Designing a minibinder against arsenate reductase from Riemerella columbina

The most distinctive residue of this site is a cysteine, set in a loop between an arginine and a serine. It belongs to our target, the arsenate reductase (glutaredoxin) of Riemerella columbina, a member of an enzyme family that reduces arsenate to arsenite.

The target sequence was: MKTTLYHNNRCSKSRCALDYLKEHESNVEVVDLLKDNITKSQLEEVLSLLNMKPSELIRTSDKYFKDNFEQKEYSEEDYLNIMLEHPRLIQRPIVVKNNKAAIGRPLERVIEIL

The starting binder, a helical protein of 70 residues, was: QRHFNENFDFKTEEEMAKQVFDEFMRVKKEYGEEALQKAYDQDLLPYLKERGLEKYEDAAENVYEEVLEQ

This is the structural model for those sequences.
Amino acid sequence: MKTTLYHNNRCSKSRCALDYLKEHESNVEVVDLLKDNITKSQLEEVLSLLNMKPSELIRTSDKYFKDNFEQKEYSEEDYLNIMLEHPRLIQRPIVVKNNKAAIGRPLERVIEIL
Amino acid sequence: QRHFNENFDFKTEEEMAKQVFDEFMRVKKEYGEEALQKAYDQDLLPYLKERGLEKYEDAAENVYEEVLEQ
């Protein structure tokens, strides 16, 4: 059974999730959000499994978001496209297994879907 | 080795972010990324928890990540 981690190695919580998964899961696929160019299909699957809108998944606390986007209102499709163009703005870590997804904040949410 | 000075004087999230950014930049420049990661994980996060300032943890993480990008 494949477990997929949407990972940002600059993020402490993402590194914590990676360490946990490597210790407890036999088949871990790591998608590096900064290098691997997350696809629209992948992001839509994650949103569906999380039961979240794009506006709920985007990191509005991020400085890049605040500097470039905060002063406007956007459609959900706009938020989706912003995250596709700027994957740093996607909340992380995200773990997908068995058609379930969780954001690892805290790690216990990930543990619950394994 | 602790390389992180905790002489902060902030009353807002914005002031915390600025002061922490400056100190993280100093630690990174003088001692490298391993020391910066330890300063974040072992010094700043406990500092906030000990003072009941967990509400600032998300902002502190954003500052740490910003310093890494420098």

That cysteine is C11. Around it, the target presents R10, R59, S61, D62, R92 and R105 on loops, and S12, K13, R15, K63 and R88 on helices. Every structure here, and every judgment that binding rose, fell or stayed put, was computed rather than measured.

A script chose the changes, and each mutant was built on the best design so far, which I will call the reference. The changed residues always belong to the binder. We began with the starting design as the reference, although it could not be placed on the target with any confidence.

For the E66→Q mutant, in the binder's third helix, the predicted affinity held steady. Glutamine keeps roughly the shape of glutamate while giving up its charge. Neither version had a dependable position on the target, so there were no contacts to compare, and E66 stayed.

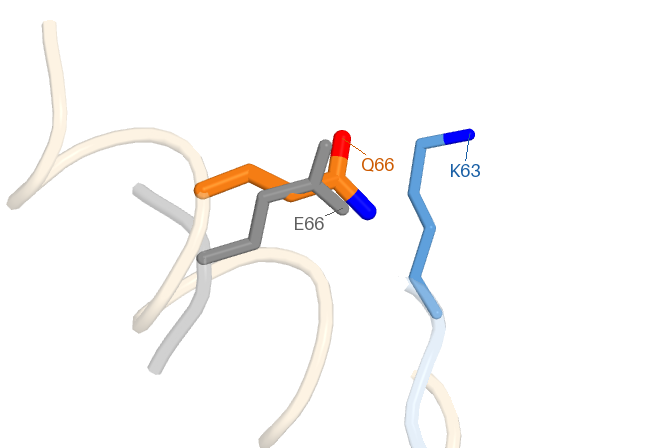
The E66→Q change near target K63, with the old side chain in gray, the new one in orange and target residues in blue. The close-ups each come from a single predicted structure, whose polar contacts are dashed; a bond that most other predictions lack is treated as absent in the text.

In the Y64→A mutant, also in the third helix, the modelled interaction with the target was preserved. Removing a whole aromatic ring is a substantial change, but the binder's placement was as uncertain afterward as before, so this told us little about the ring's role. The reference kept its tyrosine.

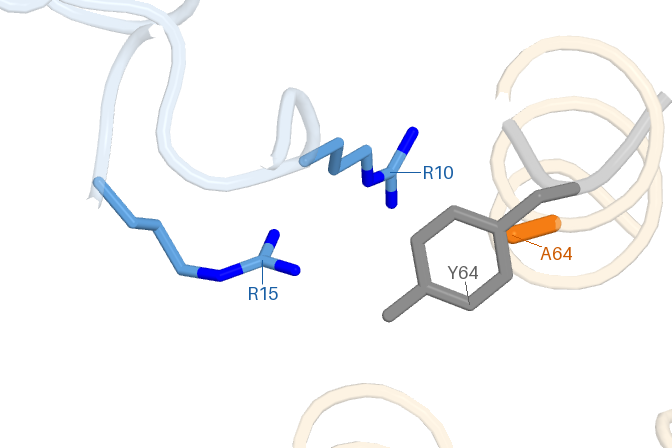
The Y64→A change, with target R10 and R15.

Predicted binding after A35→G, in the second helix, was essentially unchanged. Glycine lacks alanine's methyl group and generally makes a helix less stable. There was still no trustworthy arrangement of the two proteins, and the change was set aside.

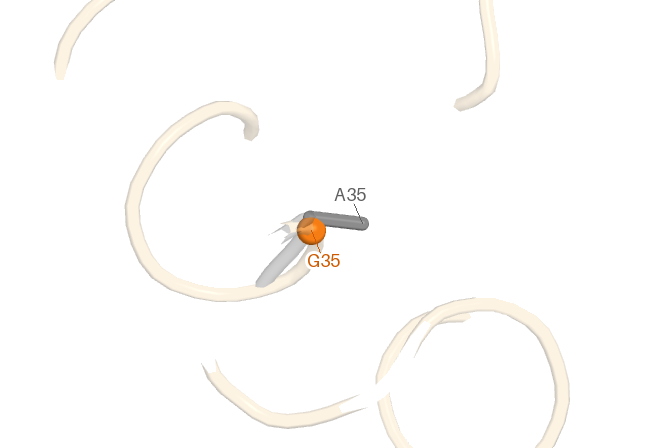
The A35→G change, with the old binder laid onto the new pose and no target residue close enough to be drawn.

Once E13→A was introduced into the first helix, the design was predicted to be neither a tighter nor a weaker binder. It lost a negative charge and gained a residue that suits helices, yet its position on the target remained unresolved. We continued from the starting design.

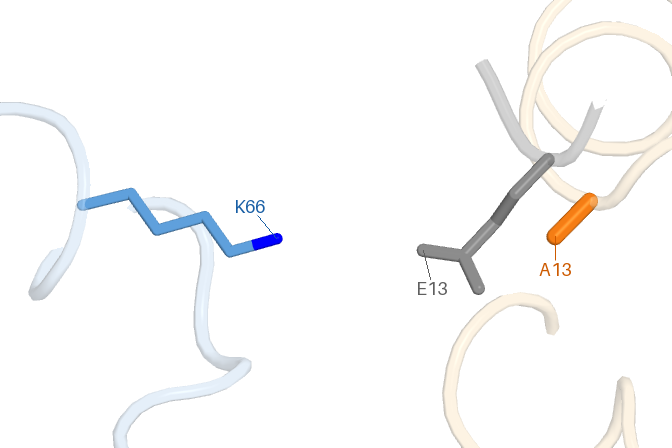
The binder's E13→A change, with target K66.

For Y40→W, in the second helix, predicted binding was lower. Tryptophan replaced an already large aromatic side chain with a larger one. Bulk may have been the difficulty, but with neither version reliably placed, I cannot point to a contact that explains it. The change was dropped.

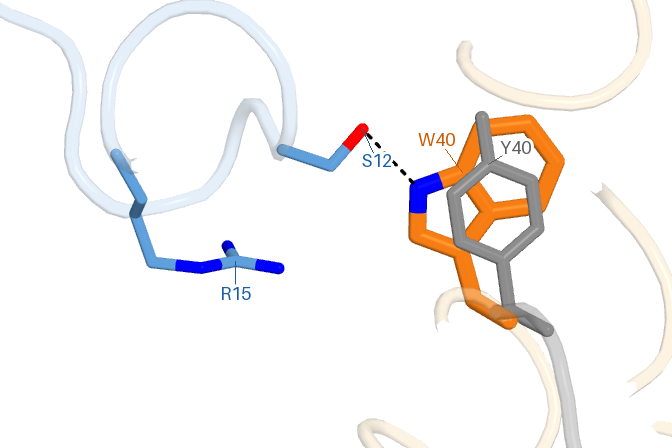
The Y40→W change, with target S12 and R15.

For the Y40→M mutant, the predicted affinity improved. The binder now had a credible position on the target, with M40 resting against the target's S12. Methionine is nonpolar, unbranched and flexible, so it may have fitted a space that was awkward for a rigid ring. This mutant became the reference, and we now had an interface to reason about.

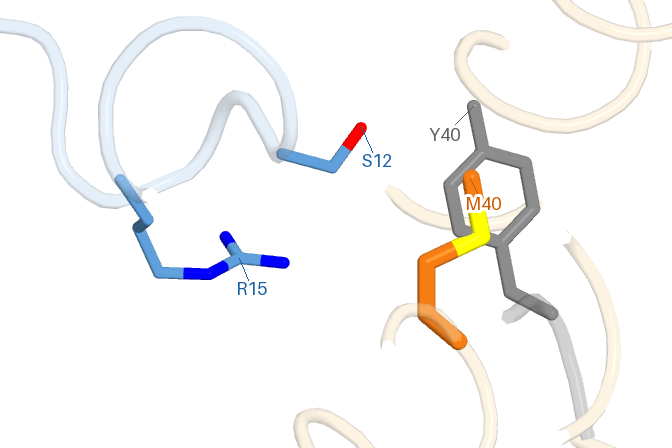
The Y40→M change, with target S12 and R15.

In the E69→D mutant, near the end of the third helix, the modelled interaction was strengthened. Glutamate had formed a salt bridge, a pairing of opposite charges, with the target's R88. Aspartate kept that partner and engaged the target's R10 as well. The charge was the same and the side chain one carbon shorter, which suggests that the acidic group was better placed between the arginines. D69 was carried forward with M40.

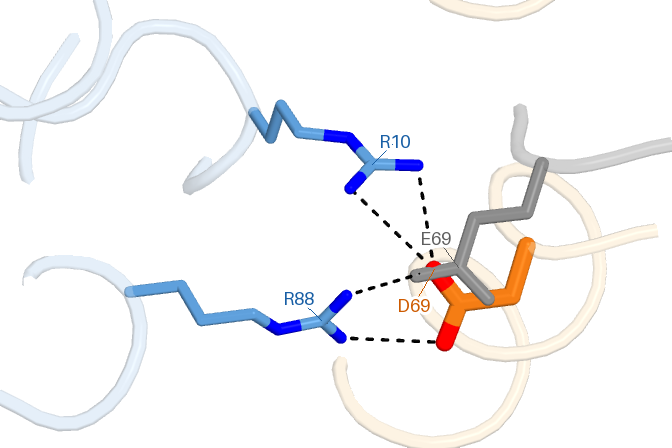
The E69→D change, with target R10 and R88.

Binding after E65→N, in the third helix, was predicted to be reduced. E65 had made salt bridges with the target's R59 and R92, despite lying close to the like charge of the target's D62. Neutral asparagine gave those up and simply leaned on the target's R10.

The effects spread along the binder. Its M40 and E61 stopped packing against the target's S12, and its D69 let go of the target's R88, while its Q37 gained a hydrogen bond to the target's N9. Apparently the attraction to the arginines was worth more than relief from the nearby acid. E65 remained.

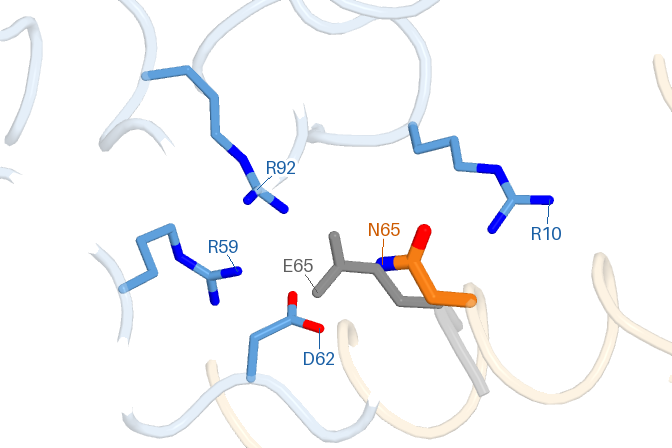
The E65→N change, with target R10, R59, D62 and R92.

Once D69→S was introduced, the design became a much weaker binder in the prediction. Aspartate had paired with the target's R10 and R88, whereas serine only grazed R10. Serine is small and polar, but a hydroxyl cannot balance an arginine's charge. Taken with the glutamate we saw here earlier, this suggested that the position needed an acid, preferably the short one. We kept D69.

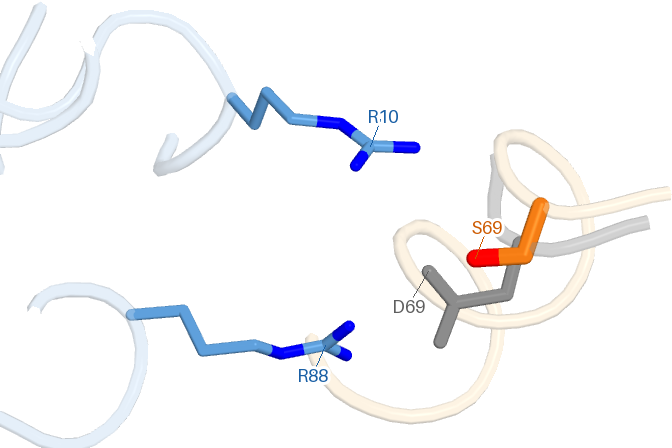
The D69→S change, with target R10 and R88.

For E61→A, in the third helix, computed binding was lower. E61 had lain against the target's C11 and S12, hydrogen bonding to both the backbone and the side chain of that serine. Alanine kept no lasting contact with the target. A carboxylate is a good acceptor for a backbone NH and a hydroxyl, and a methyl group offers neither that chemistry nor the reach, which probably accounts for the decline. E61 stayed.

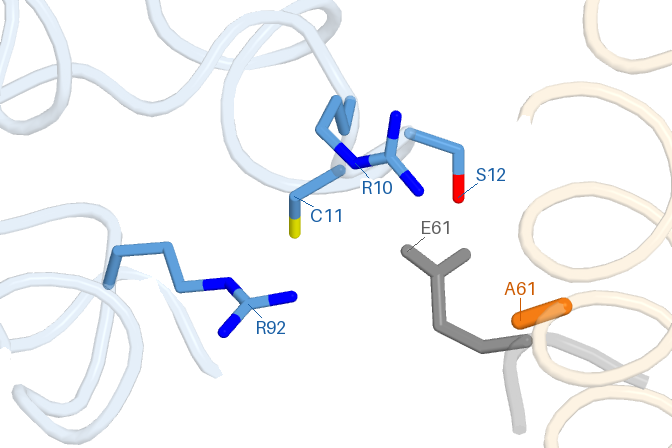
The E61→A change, with target R10, C11, S12 and R92.

For the E65→Q mutant, the predicted affinity declined. The salt bridges to the target's R59 and R92 gave way to a hydrogen bond with the backbone of its R10, and the binder's E61 no longer packed against the target's S12. Compare this with asparagine, which was both shorter than glutamate and neutral. Glutamine retained the length and still fell short, pointing to charge as the missing property. The reference was unchanged.

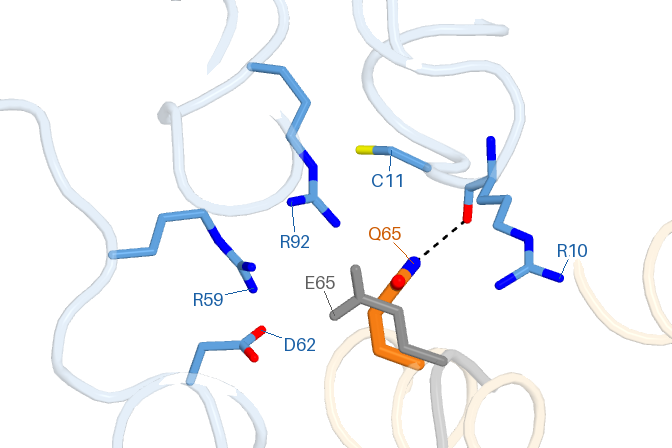
The E65→Q change, with target R10, C11, R59, D62 and R92.

In the M40→F mutant, the modelled interaction was weakened. Phenylalanine sat against the target's S12 just as methionine had, but the contacts around it shifted. The binder's D41 gained a hydrogen bond to S12, while the binder's E61 lost its packing and side-chain hydrogen bond there and paired with the target's R105. The binder's E57 also lost its salt bridge to the target's K13.

A rigid ring may have nudged the binder out of its preferred seat, which would fit the showing of tyrosine and tryptophan at this position. Methionine was retained.

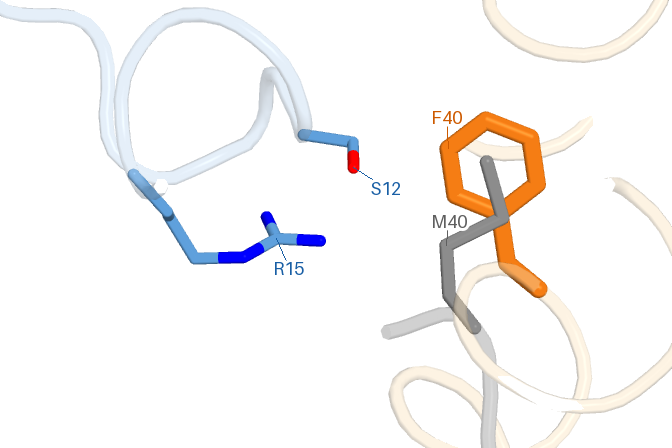
The M40→F change, with target S12 and R15.

Binding after A17→K, in the first helix, was predicted to improve. Neither alanine nor lysine made a sustained contact with the target, and the binder's M40 actually lost its packing against the target's S12. The contacts do not explain this gain. An effect on the binder's own fold is possible, but that is a guess. K17 joined M40 and D69 in the reference.

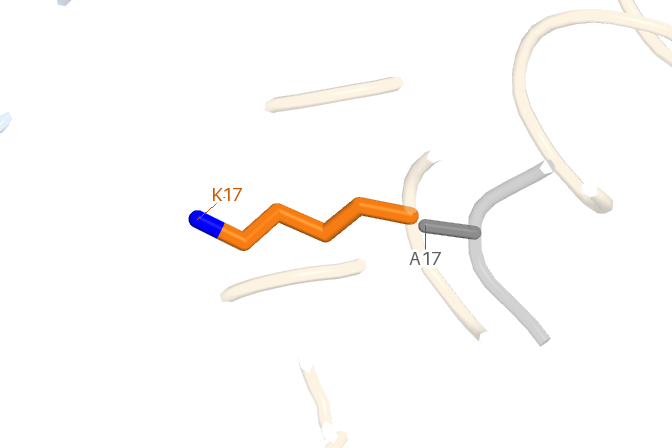
The A17→K change, with no target residue close enough to be drawn.

Once L68→M was introduced into the third helix, the design was expected to be a far weaker binder. Both side chains lay against the target's R10, whose hydrocarbon stem offers a surface for nonpolar packing. However, the binder's E65, which in this reference also reached the target's R88, lost that salt bridge. Branched leucine may have supported the local geometry better than the more mobile methionine, though the contacts only partly explain so large a drop. L68 stayed.

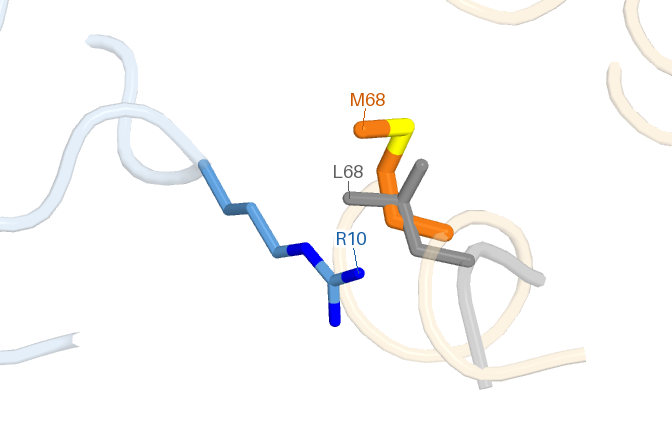
The L68→M change, with target R10.

For Q37→M, in the second helix, predicted binding was steady. Glutamine and methionine each packed against the target's R15, and the binder's M40 regained its contact with the target's S12 without any clear benefit. The two side chains are similar in length, so position 37 seemed to be supplying a surface, with little need for the amide. The reference kept glutamine.

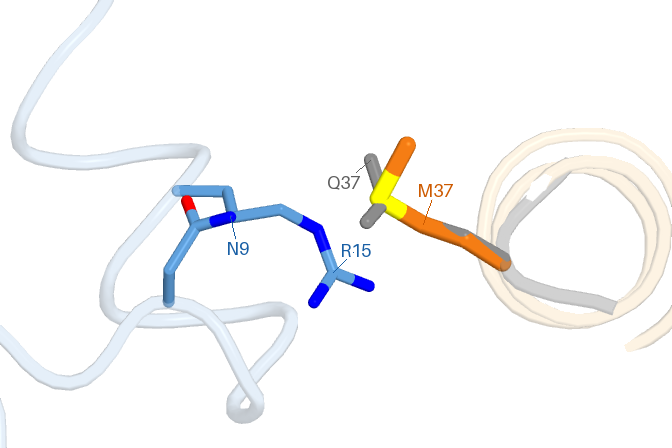
The Q37→M change, with target N9 and R15.

For the L45→N mutant, also in the second helix, the predicted affinity improved. Leucine had only brushed the target's S12. Asparagine formed a hydrogen bond to it, and the binder's M40 settled against that serine again. Since the return of the M40 contact had brought no clear gain with Q37→M, the hydrogen bond was the likelier reason: an amide gives a hydroxyl a partner that leucine cannot. N45 was carried forward.

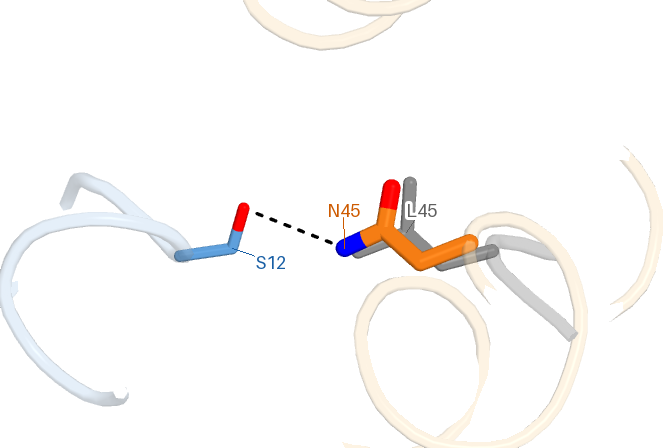
The L45→N change, with target S12.

In the E65→R mutant, the modelled interaction was greatly weakened. Glutamate had been pairing with the target's R59, R88 and R92, and with arginine in its place the binder could no longer be positioned reliably at all. The new positive charge would presumably have been repelled by that cluster, and the target's nearby D62 was evidently no compensation. Neutral residues here had lowered predicted binding, and the reversed charge lowered it sharply. We kept E65.

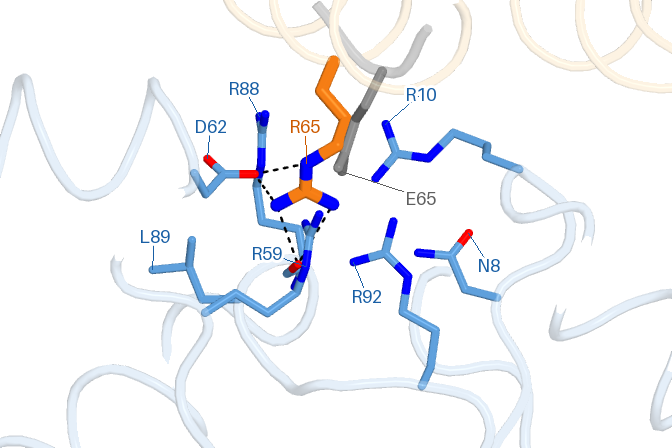
The E65→R change, with target N8, R10, R59, D62, R88, L89 and R92.

Binding after E57→D, in the third helix, was predicted to be improved. Glutamate had formed a salt bridge with the target's K13. Aspartate preserved the bridge and also packed against the lysine. As at position 69, the shorter acid may have made a snugger pairing, with less flexibility to give up on binding. D57 entered the reference.

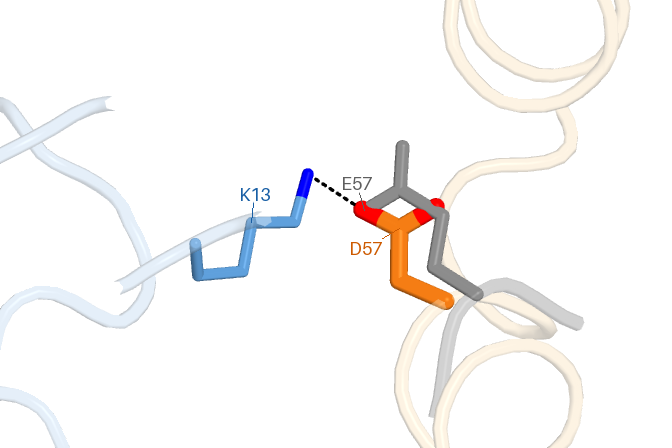
The E57→D change, with target K13.

Once M40→Q was introduced, the design became a much weaker binder by computation. Glutamine still packed against the target's S12 and added a hydrogen bond to its R15, while the binder's Y64 came to rest on the target's R10. Those added contacts do not explain the loss. One possibility is that partly burying a polar amide cost more than the hydrogen bond repaid. With the aromatic residues also faring worse here, both slenderness and nonpolar character appeared to matter. M40 stayed.

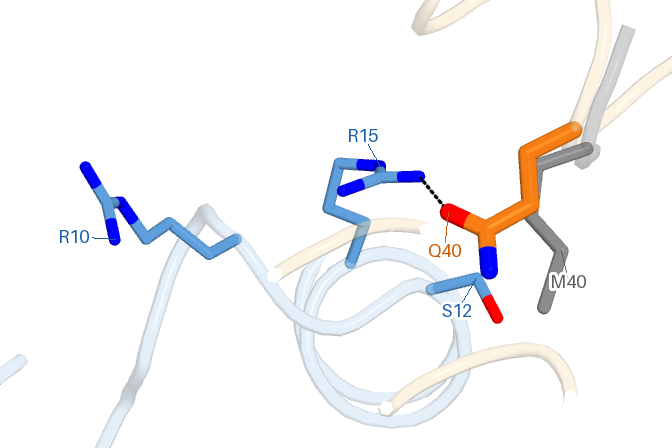
The M40→Q change, with target R10, S12 and R15.

The best design overall was therefore the reference that carried Y40→M, E69→D, A17→K, L45→N and E57→D. It was predicted to bind far better than the starting design, through a confidently modelled interface built from its second and third helices.

Its sequence was: QRHFNENFDFKTEEEMKKQVFDEFMRVKKEYGEEALQKAMDQDLNPYLKERGLEKYDDAAENVYEEVLDQ

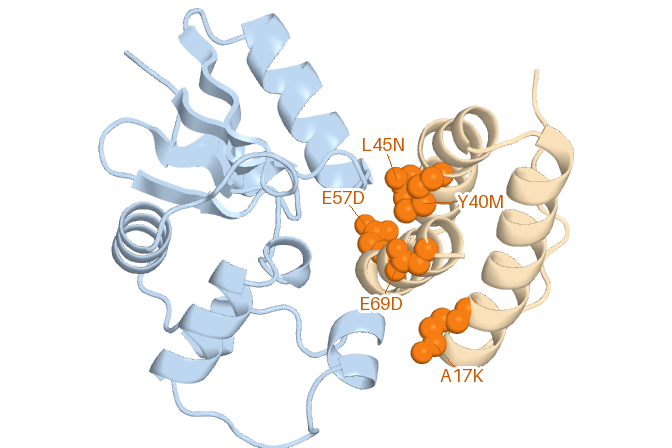
The whole final complex, with the target in pale blue, the binder in pale orange and the side chains that differ from the start as orange spheres.

So what does this target want? The predictions favor, above all, well-placed acids along the binder's third helix. That means glutamate at 65 for the target's R59, R88 and R92, aspartate at 69 for its R10 and R88, and aspartate at 57 for its K13. Beside the target's C11, they favor glutamate at 61 to hydrogen bond with S12, and against the target's R10 they favor leucine at 68.

On the second helix, they favor slender, nonpolar methionine at 40 and a hydrogen-bonding asparagine at 45, both facing the target's S12. Position 37 accepted glutamine or methionine against the target's R15. Lysine was preferred to alanine at 17, for reasons the interface did not reveal.

Other contacts in the final model came from the binder's D41 and D58, in salt bridges with the target's R15 and R105 respectively, its N62, hydrogen bonded to the target's R59, and its E66, resting on the target's K63. None of these positions was varied once the binder had a reliable placement, so their importance remained open.

The predictions argue against removing the charge at 65 or 69, trimming 61 to alanine, putting an aromatic ring or glutamine at 40, and exchanging leucine 68 for methionine. They argue strongly against a positive charge at 65, where the target's arginines converge.